# Mutations in an antibody Fv directed at a Bacteroidales STAS domain-containing protein

The target was a STAS domain-containing protein from Bacteroidales, possibly represented here by a single domain.

Target sequence: MRIIRMRRVPFIDSTGIHNLTNLCRRSQKEKITVILSGVNPKVHATLVQADFYTLLGEENICPHINVALERAKEILEKKKVRKSSAKH

Starting Fv sequences: VH: QVQLVQSGAEVKKPGASVKLSCKASGYNSLRYYIHWVRQAPGQSLEWLGWIKFSSGVTQYSQKFQDRVTITRDTSARTSYMELSSLRSGDTAVYFCAREDLLVDTRALDYWGKGTLVTVSS VL: DIQMTQSPDSLAVSLGERATINCKSSQSLLDKNEEDSVLAWYQQKPGQPPKVLIYWASTRMSGVPDRFSASGSGTDFTLTISSLQAADVAVYYCHQSLSSPTTFGQGTKVEIK

Predicted structure:
């Protein structure tokens, strides 16, 4: 589980998008869920243009940290249910 | 371009209900709230509630929770607000407004033009 | 409920002069987890819906001219128009989104004198 807080990121360029994309892909291979929190409108527009949200899924884009923490809790609860079911 | 198109003006008698619509266009995500906010003549803005468009989950102002129902139709990209048991104090312009859930503004970034509801004998 | 009180109720300012609007909340608007205040400013011109100018107390929305600035934290907030233009004649509202119900100030009418 990885929450990336973007609140203090005023802009993102093509290098930043490339690095963020690589981080997310590595995390997915390791089965680590990545959640973005606090994306401002300018960064959001750039991420949309780069088609970034198809990589991460919109449900893992949260407006602020409180929502991101609730999303993380939902993910952990789903892992508990799957693990319990798999024992049977 | 993001646009919220609201239904036309309504004139109602006390005790009636009104159902207003708000159609969203110009963006591909369902990740937003639609807020309903009213403004009585010469007065400030008053929040009625919101609906999370993707799930249909609602939150209502405690003042209005017994009389307001907010719904949505995902395929039509339209939110509806129904206010029952109307009284003269409900005369106002009723706005819908968007709060985007993909960005961190906690603000209402697009507003409809508003629908005037007049409640008179 | 968090009450929002603006001052003054009405303000007349000459073209090119500074306009200052104050907003006070009955409770702190600080979100401790984000370490910032959940306050927005809106402009409403006659016959139009409100338009957001400022979010997070001090951040301008994209497309808002830099003559608009805002400051404050906790319970006391200020919107400033550094050089008033004719297009700025409107009613201005502060708005809190920290707690339900979200609430607005009573508005400040800005006019040219």
């Amino acid at each position: 589980m990885r929450i990336i807080r973007m609140r203090r990121v005023p802009f993102i360029d093509s290098t930043g998008i490339h690095n963020l994309t690589n981080l997310c892909r590595r995390s997915q291979k390791e089965k680590i869920t990545v959640i973005l929190s606090g994306v401002n409108p300018k960064v959001h527009a750039t991420l949309v243009q780069a088609d970034f949200y198809t990589l991460l899924g919109e449900e893992n884009i949260c407006p602020h940290i409180n929502v991101a923490l609730e999303r993380a809790k939902e993910i952990l609860e789903k892992k508990k249910v799957r693990k319990s079911s798999a024992k049977h | 371009q993001v646009q919220l198109v609201q239904s036309g003006a309504e004139v109602k008698k006390p005790g009636a209900s009104v159902k207003l619509s708000c159609k969203a266009s110009g963006y591909n995500s369902l990740r937003y709230y639609i807020h309903w906010v009213r403004q009585a003549p010469g007065q400030s803005l008053e929040w009625l509630g919101w609906i999370k468009f993707s799930s249909g989950v609602t939150q209502y102002s405690q003042k209005f929770q017994d009389r307001v129902t907010i719904t949505r139709d995902t395929s039509a990209r339209t939110s509806y607000m129904e206010l029952s048991s109307l009284r003269s104090g409900d005369t106002a312009v009723y706005f819908c407004a968007r709060e985007d859930l993909l960005v961190d503004t906690r603000a209402l970034d697009y507003w409809g033009k508003g629908t005037l509801v007049t409640v008179s004998s | 409920d968090i009450q929002m009180t603006q001052s003054p109720d009405s303000l007349a300012v000459s073209l090119g002069e500074r306009a200052t609007i104050n907003c006070k909340s009955s409770q702190s608007l600080l979100d401790k987890n984000e370490e910032d205040s959940v306050l927005a400013w809106y402009q409403q011109k006659p016959g139009q819906p409100p338009k957001v100018l400022i979010y997070w107390a001090s951040t301008r929305m994209s497309g808002v001219p830099d003559r608009f600035s805002a400051s404050g934290s906790g319970t006391d907030f200020t919107l400033t128009i550094s050089s008033l233009q004719a297009a700025d004649v409107a009613v201005y509202y502060c708005h809190q989104s920290l707690s339900s119900p979200t609430t607005f100030g009573q508005g400040t009418k800005v006019e040219i004198k």

The site included a basic patch around R5 and R7, a loop running from G38 into the helix bearing P41 and H44, and a stretch from E58 to N66. Target residues carry no prefix, whereas H: and L: mark the binder's heavy and light chains, each numbered sequentially. All structures and statements about binding came from computation, not from experiment.

In the starting design, CDR-H3 occupied the middle of the site, CDR-H1 met E58, and acidic residues of CDR-L1 faced the basic patch.

## Trial 1: H:S29R/H:D100H

The binder bearing H:S29R/H:D100H was predicted to hold the target better than the starting design. In CDR-H1, arginine replaced the serine's hydrogen bond to E58 with a salt bridge and side-chain packing. In CDR-H3, the aspartate had only grazed H44, whereas the histidine lay against it and formed a hydrogen bond. H:V103 also gained contact with N40. Either mutation could have supplied the benefit, and both were carried forward.

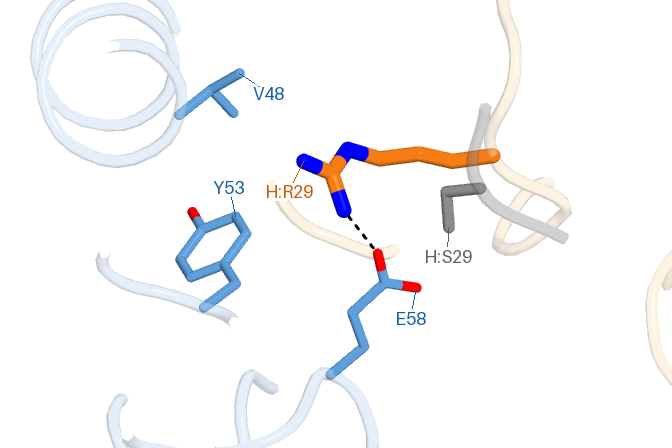
H:S29R near target V48, Y53 and E58, with the old side chain gray, the new one orange and target residues blue. Only one of the repeated predictions is pictured each time, with dashes for its possible hydrogen bonds; a bond that most other predictions lack is treated as absent in the text.

## Trial 2: L:N33D/L:E34D

In the predictions, the L:N33D/L:E34D mutant looked about level with the running best. In CDR-L1, L:D33 kept the backbone hydrogen bond to R5 and the contact with I65 but lost the hydrogen bond to N66. The shorter L:D34 still paired with R5, gave up the R7 salt bridge and the I65 contacts, and gained a backbone hydrogen bond to R8. That bond and the extra negative charge near the basic patch may have offset the losses. Neither mutation was kept.

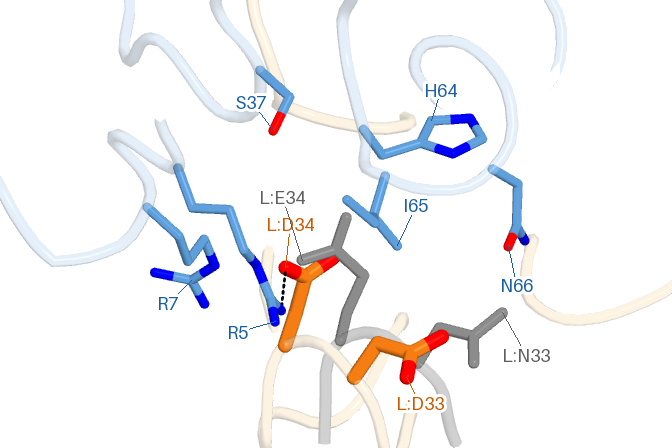
L:N33D/L:E34D with target R5, R7, H64, I65 and N66.

## Trial 3: H:D104N/H:T105M

The H:D104N/H:T105M variant was computed to bind better than the running best. In CDR-H3, asparagine preserved the aspartate's fit against G38 and P63 and its main-chain hydrogen bond with V39, but not its salt bridge to R7. Methionine only brushed P41, on which the threonine had rested. These contacts did not explain the gain, and neither mutation could be credited alone. Both entered the running best.

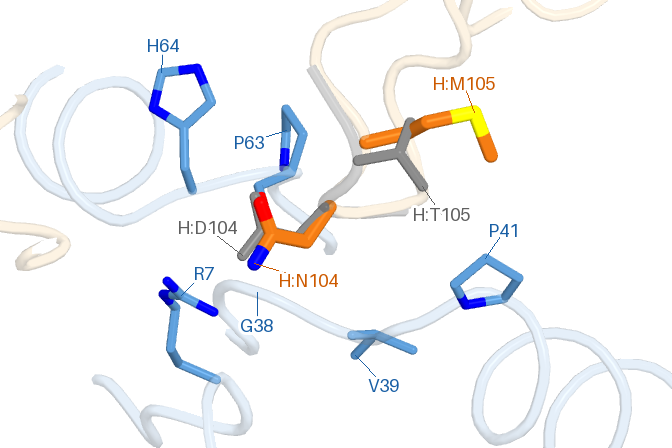
H:D104N/H:T105M with target R7, G38, V39, P41 and P63.

## Trial 4: L:N33L

Predicted affinity with L:N33L improved over the running best. Leucine retained the backbone hydrogen bond to R5 and the packing against I65, while the asparagine's hydrogen bond to N66 disappeared. A nonpolar side chain plausibly suited I65 better and cost less to remove from water. The mutation was carried forward.

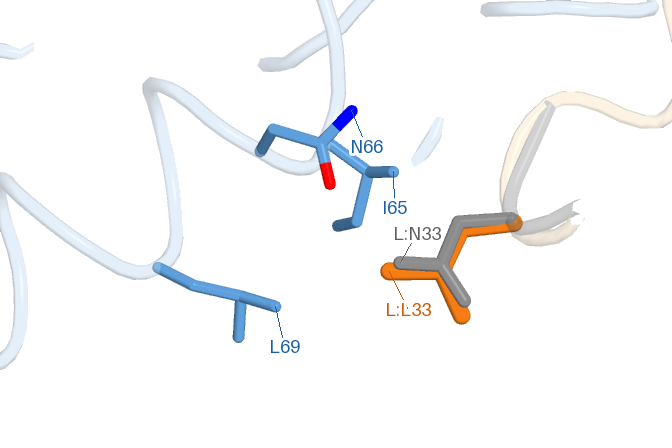
L:N33L beside target I65, N66 and L69.

## Trial 5: H:V103P

As modelled, the H:V103P variant engaged the target far less strongly than the running best did. The CDR-H3 valine had sat against P41 and H44, but the mutant could not be placed reliably on the target. Proline restricts the backbone and lacks an amide hydrogen, so it may have distorted the loop. Valine was retained.

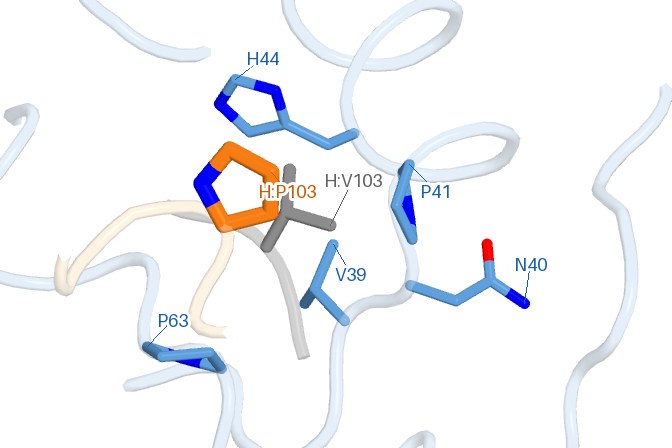
H:V103P with target V39, N40, P41 and H44.

## Trial 6: H:R29I

The binder bearing H:R29I was expected to adhere far more weakly than the running best. Arginine had lain along E58 and paired with its charge, whereas isoleucine found no stable contact. H:R31 took up a salt bridge to E58 and H:H100 gained a hydrogen bond to H44, but H:L102 lost H44 and L:E35 lost its salt bridge to R8. The result suggested that this position needed a polar partner for E58, and arginine stayed.

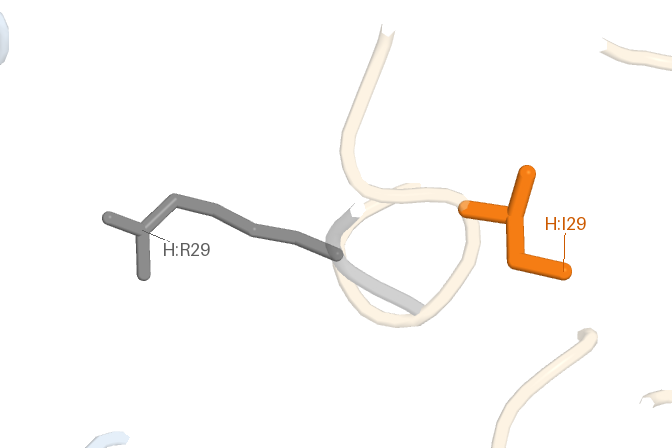
H:R29I, with the old binder superposed on the new pose and no target residue near enough to draw.

## Trial 7: H:V103Y

The H:V103Y mutant looked like a large step backward in predicted binding. Tyrosine kept the valine's contacts with P41 and H44 and also reached V39 and N40, while H:R31 gained a hydrogen bond to the E58 backbone. The added contacts did not account for the decline, although the bulky ring may have strained the fit of CDR-H3. The mutation was discarded.

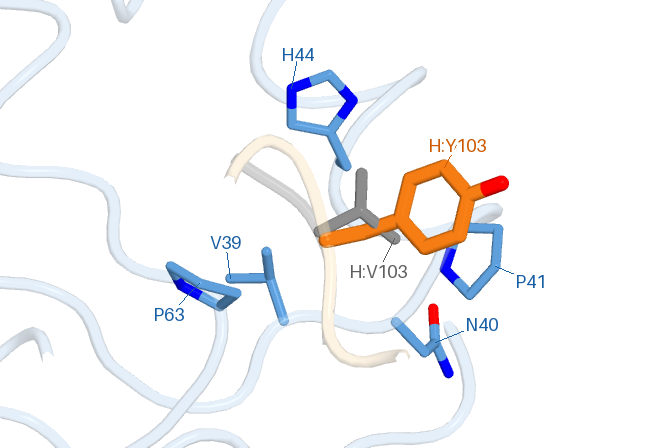
H:V103Y with target V39, N40, P41 and H44.

## Trial 8: H:L102V

The H:L102V variant was predicted to bind far worse than the running best. This CDR-H3 leucine had spanned H44, Y53, E58 and I61, of which valine reached only I61. The shorter side chain probably left this surface underfilled, and new hydrogen bonds from H:R31 to the backbones of E58 and I61 apparently did not compensate. Leucine was retained.

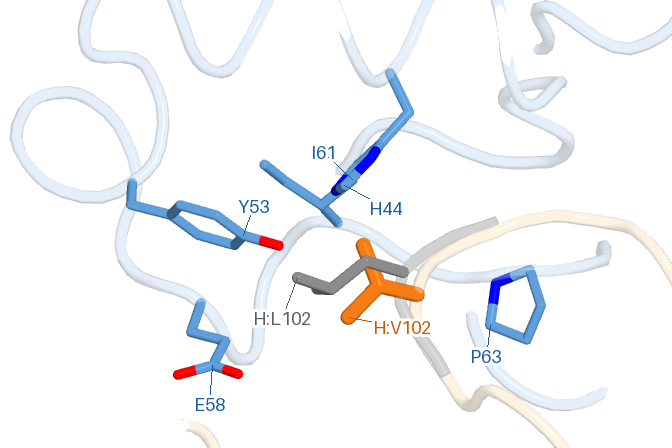
H:L102V among target H44, Y53, E58 and I61.

## Trial 9: H:R29S/L:L33D

Computed affinity with H:R29S/L:L33D declined from the running best. Serine made a hydrogen bond to E58 in place of the arginine's salt bridge and packing. Aspartate kept the leucine's contacts with R5 and I65 but set a charge against the nonpolar I65. Weaker charge pairing, a poorer hydrophobic match or both could have been responsible. Neither mutation was adopted.

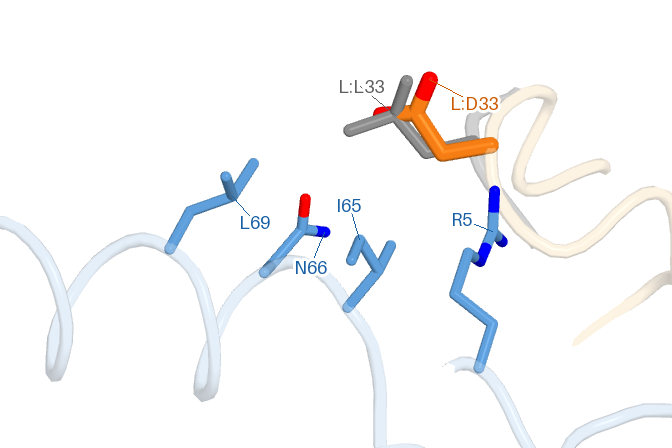
L:L33D with target R5, I65, N66 and L69.

## Trial 10: H:L101P

The H:L101P variant was modelled as engaging the target much less strongly than the running best did. The CDR-H3 leucine had merely skimmed I61, C62 and P63, and proline still skimmed I61 and P63. So small a difference did not explain the outcome, which may instead have reflected a constraint on the loop backbone. The running best was unchanged.

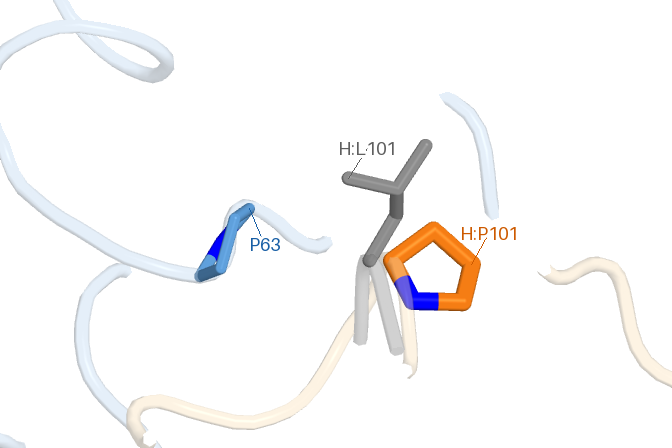
H:L101P beside target P63.

## Trial 11: H:R106T/L:Y55L

The binder bearing H:R106T/L:Y55L was predicted to hold the target far less well than the running best. The CDR-H3 arginine had rested against H64, which threonine scarcely reached. In the light-chain framework, leucine lost the tyrosine's marginal contact with P41. Although L:D36 gained packing against R7, H:L102 lost Y53 and H:N104 lost P63, suggesting that one or both smaller side chains let CDR-H3 shift. The pair was dropped.

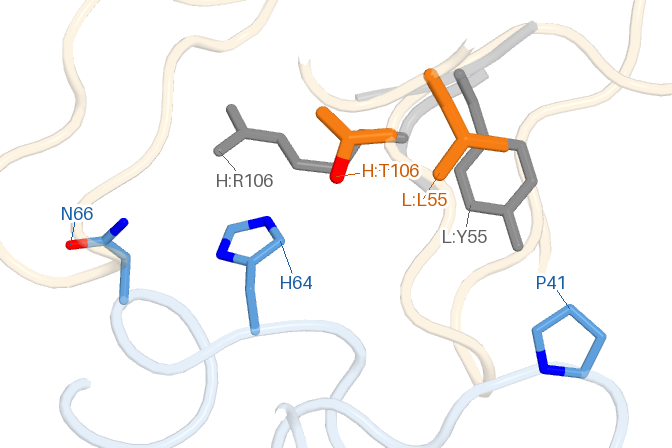
H:R106T/L:Y55L with target P41, H64 and N66.

## Trial 12: H:L102I/L:E34K

The H:L102I/L:E34K mutant looked like a major setback in computed binding. No reliable pose emerged, so its contacts were unknown. Lysine put a positive charge where glutamate had paired with R5 and R7, probably causing repulsion. Isoleucine, branched near the backbone like valine, may also have fitted poorly among H44, Y53, E58 and I61. The effects could not be separated, and neither mutation was kept.

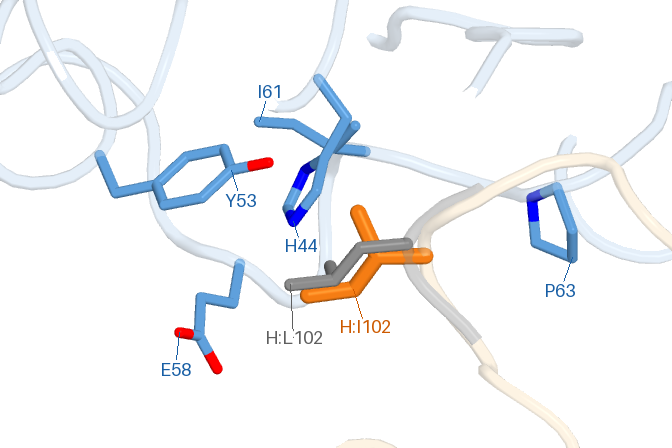
H:L102I among target H44, Y53, E58 and I61.

## Trial 13: L:E34D

The L:E34D variant was expected to bind about as well as the running best. Aspartate kept the R5 salt bridge and added a backbone hydrogen bond to R8. It lost the R7 salt bridge, the packing against H64 and I65, and the hydrogen bond to the I65 backbone. Consistent with trial 2, negative charge seemed to matter more here than reach. Glutamate remained in place.

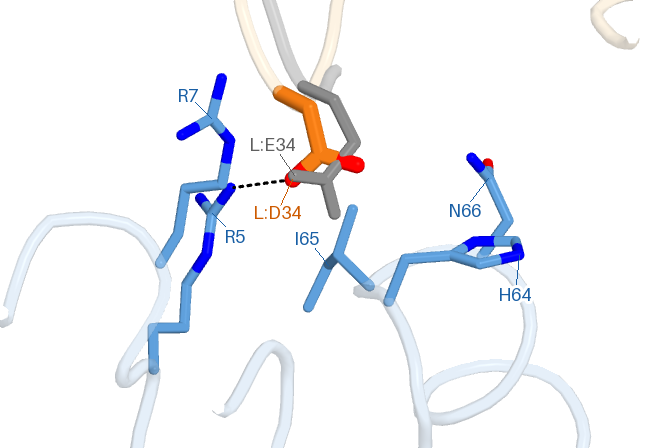
L:E34D with target R5, R7, H64 and I65.

## Trial 14: H:M105K

Predicted affinity with H:M105K fell sharply from the running best. Lysine lay more closely against P41 than methionine had. Elsewhere, H:R29 gained packing against Y53 and L:D36 against R7, while H:L102 lost H44. The contacts gave no clear explanation, though a positive charge may have been costly to accommodate beside the nonpolar P41. Methionine was retained.

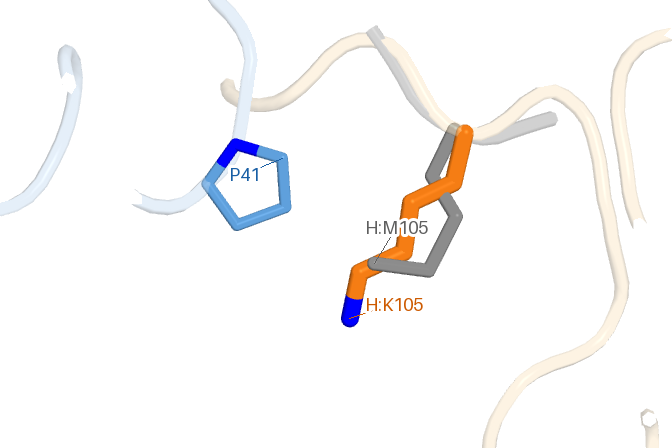
H:M105K beside target P41.

## Trial 15: H:E99K/H:N104D

In the model, the H:E99K/H:N104D variant engaged the target less strongly than the running best did. Neither glutamate nor lysine at H:99 in CDR-H3 made a lasting target contact. H:D104 regained the R7 salt bridge and kept the contacts with G38 and V39, but lost P63. A preference for asparagine would agree with trial 3, yet the charge reversal at H:99 could equally have acted indirectly. Neither mutation was carried forward.

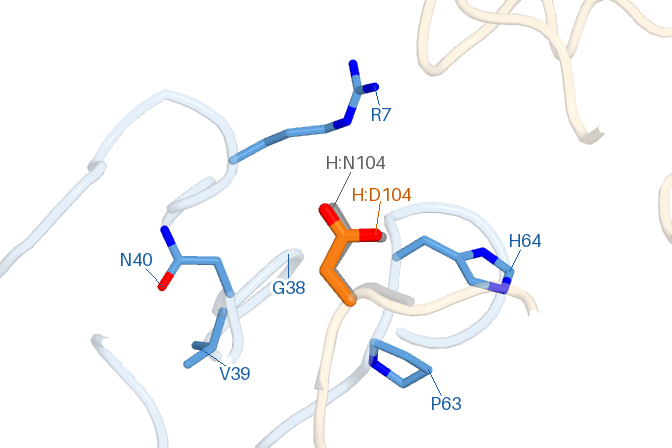
H:N104D with target R7, G38, V39 and P63.

## The design carrying H:S29R/H:D100H/H:D104N/H:T105M/L:N33L

The overall best was the design from trial 4. It was predicted to bind far better than the starting Fv, and its interface was modelled with confidence.

Final Fv sequences: VH: QVQLVQSGAEVKKPGASVKLSCKASGYNRLRYYIHWVRQAPGQSLEWLGWIKFSSGVTQYSQKFQDRVTITRDTSARTSYMELSSLRSGDTAVYFCAREHLLVNMRALDYWGKGTLVTVSS VL: DIQMTQSPDSLAVSLGERATINCKSSQSLLDKLEEDSVLAWYQQKPGQPPKVLIYWASTRMSGVPDRFSASGSGTDFTLTISSLQAADVAVYYCHQSLSSPTTFGQGTKVEIK

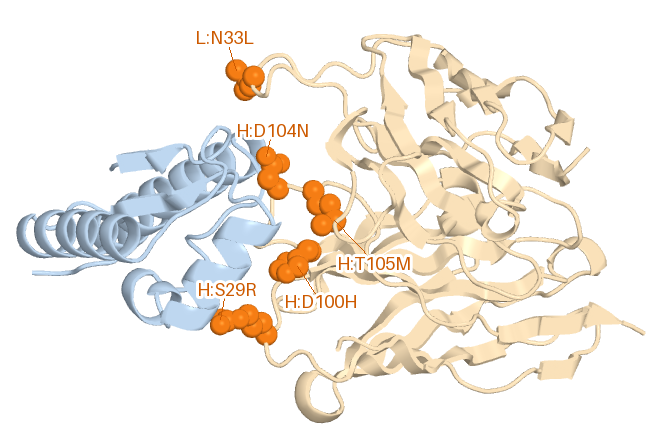
The final complex, with the target pale blue, the binder pale orange and side chains differing from the start shown as orange spheres.

At the center of the site, the predictions favored closely sized nonpolar side chains: leucine at H:102 against H44, Y53, E58 and I61, and valine at H:103 against P41 and H44. Around them, H:H100 met H44, H:N104 covered G38 and P63 while bonding to the V39 backbone, and H:R106 lay against H64. These flanking residues, like H:M105, belonged to the favored combination, although their individual advantages over the starting residues or paired alternatives were not isolated.

At the edges, the predictions favored arginine at H:29 opposite E58, leucine at L:33 beside I65, and acidic residues at L:34 to L:36 facing R5, R7 and R8, with either acid tolerated at L:34. They disfavored proline at H:101 or H:103, a shorter side chain at H:102, a large aromatic ring at H:103, isoleucine at H:29, lysine at H:105 and, less certainly, a positive charge facing the basic patch.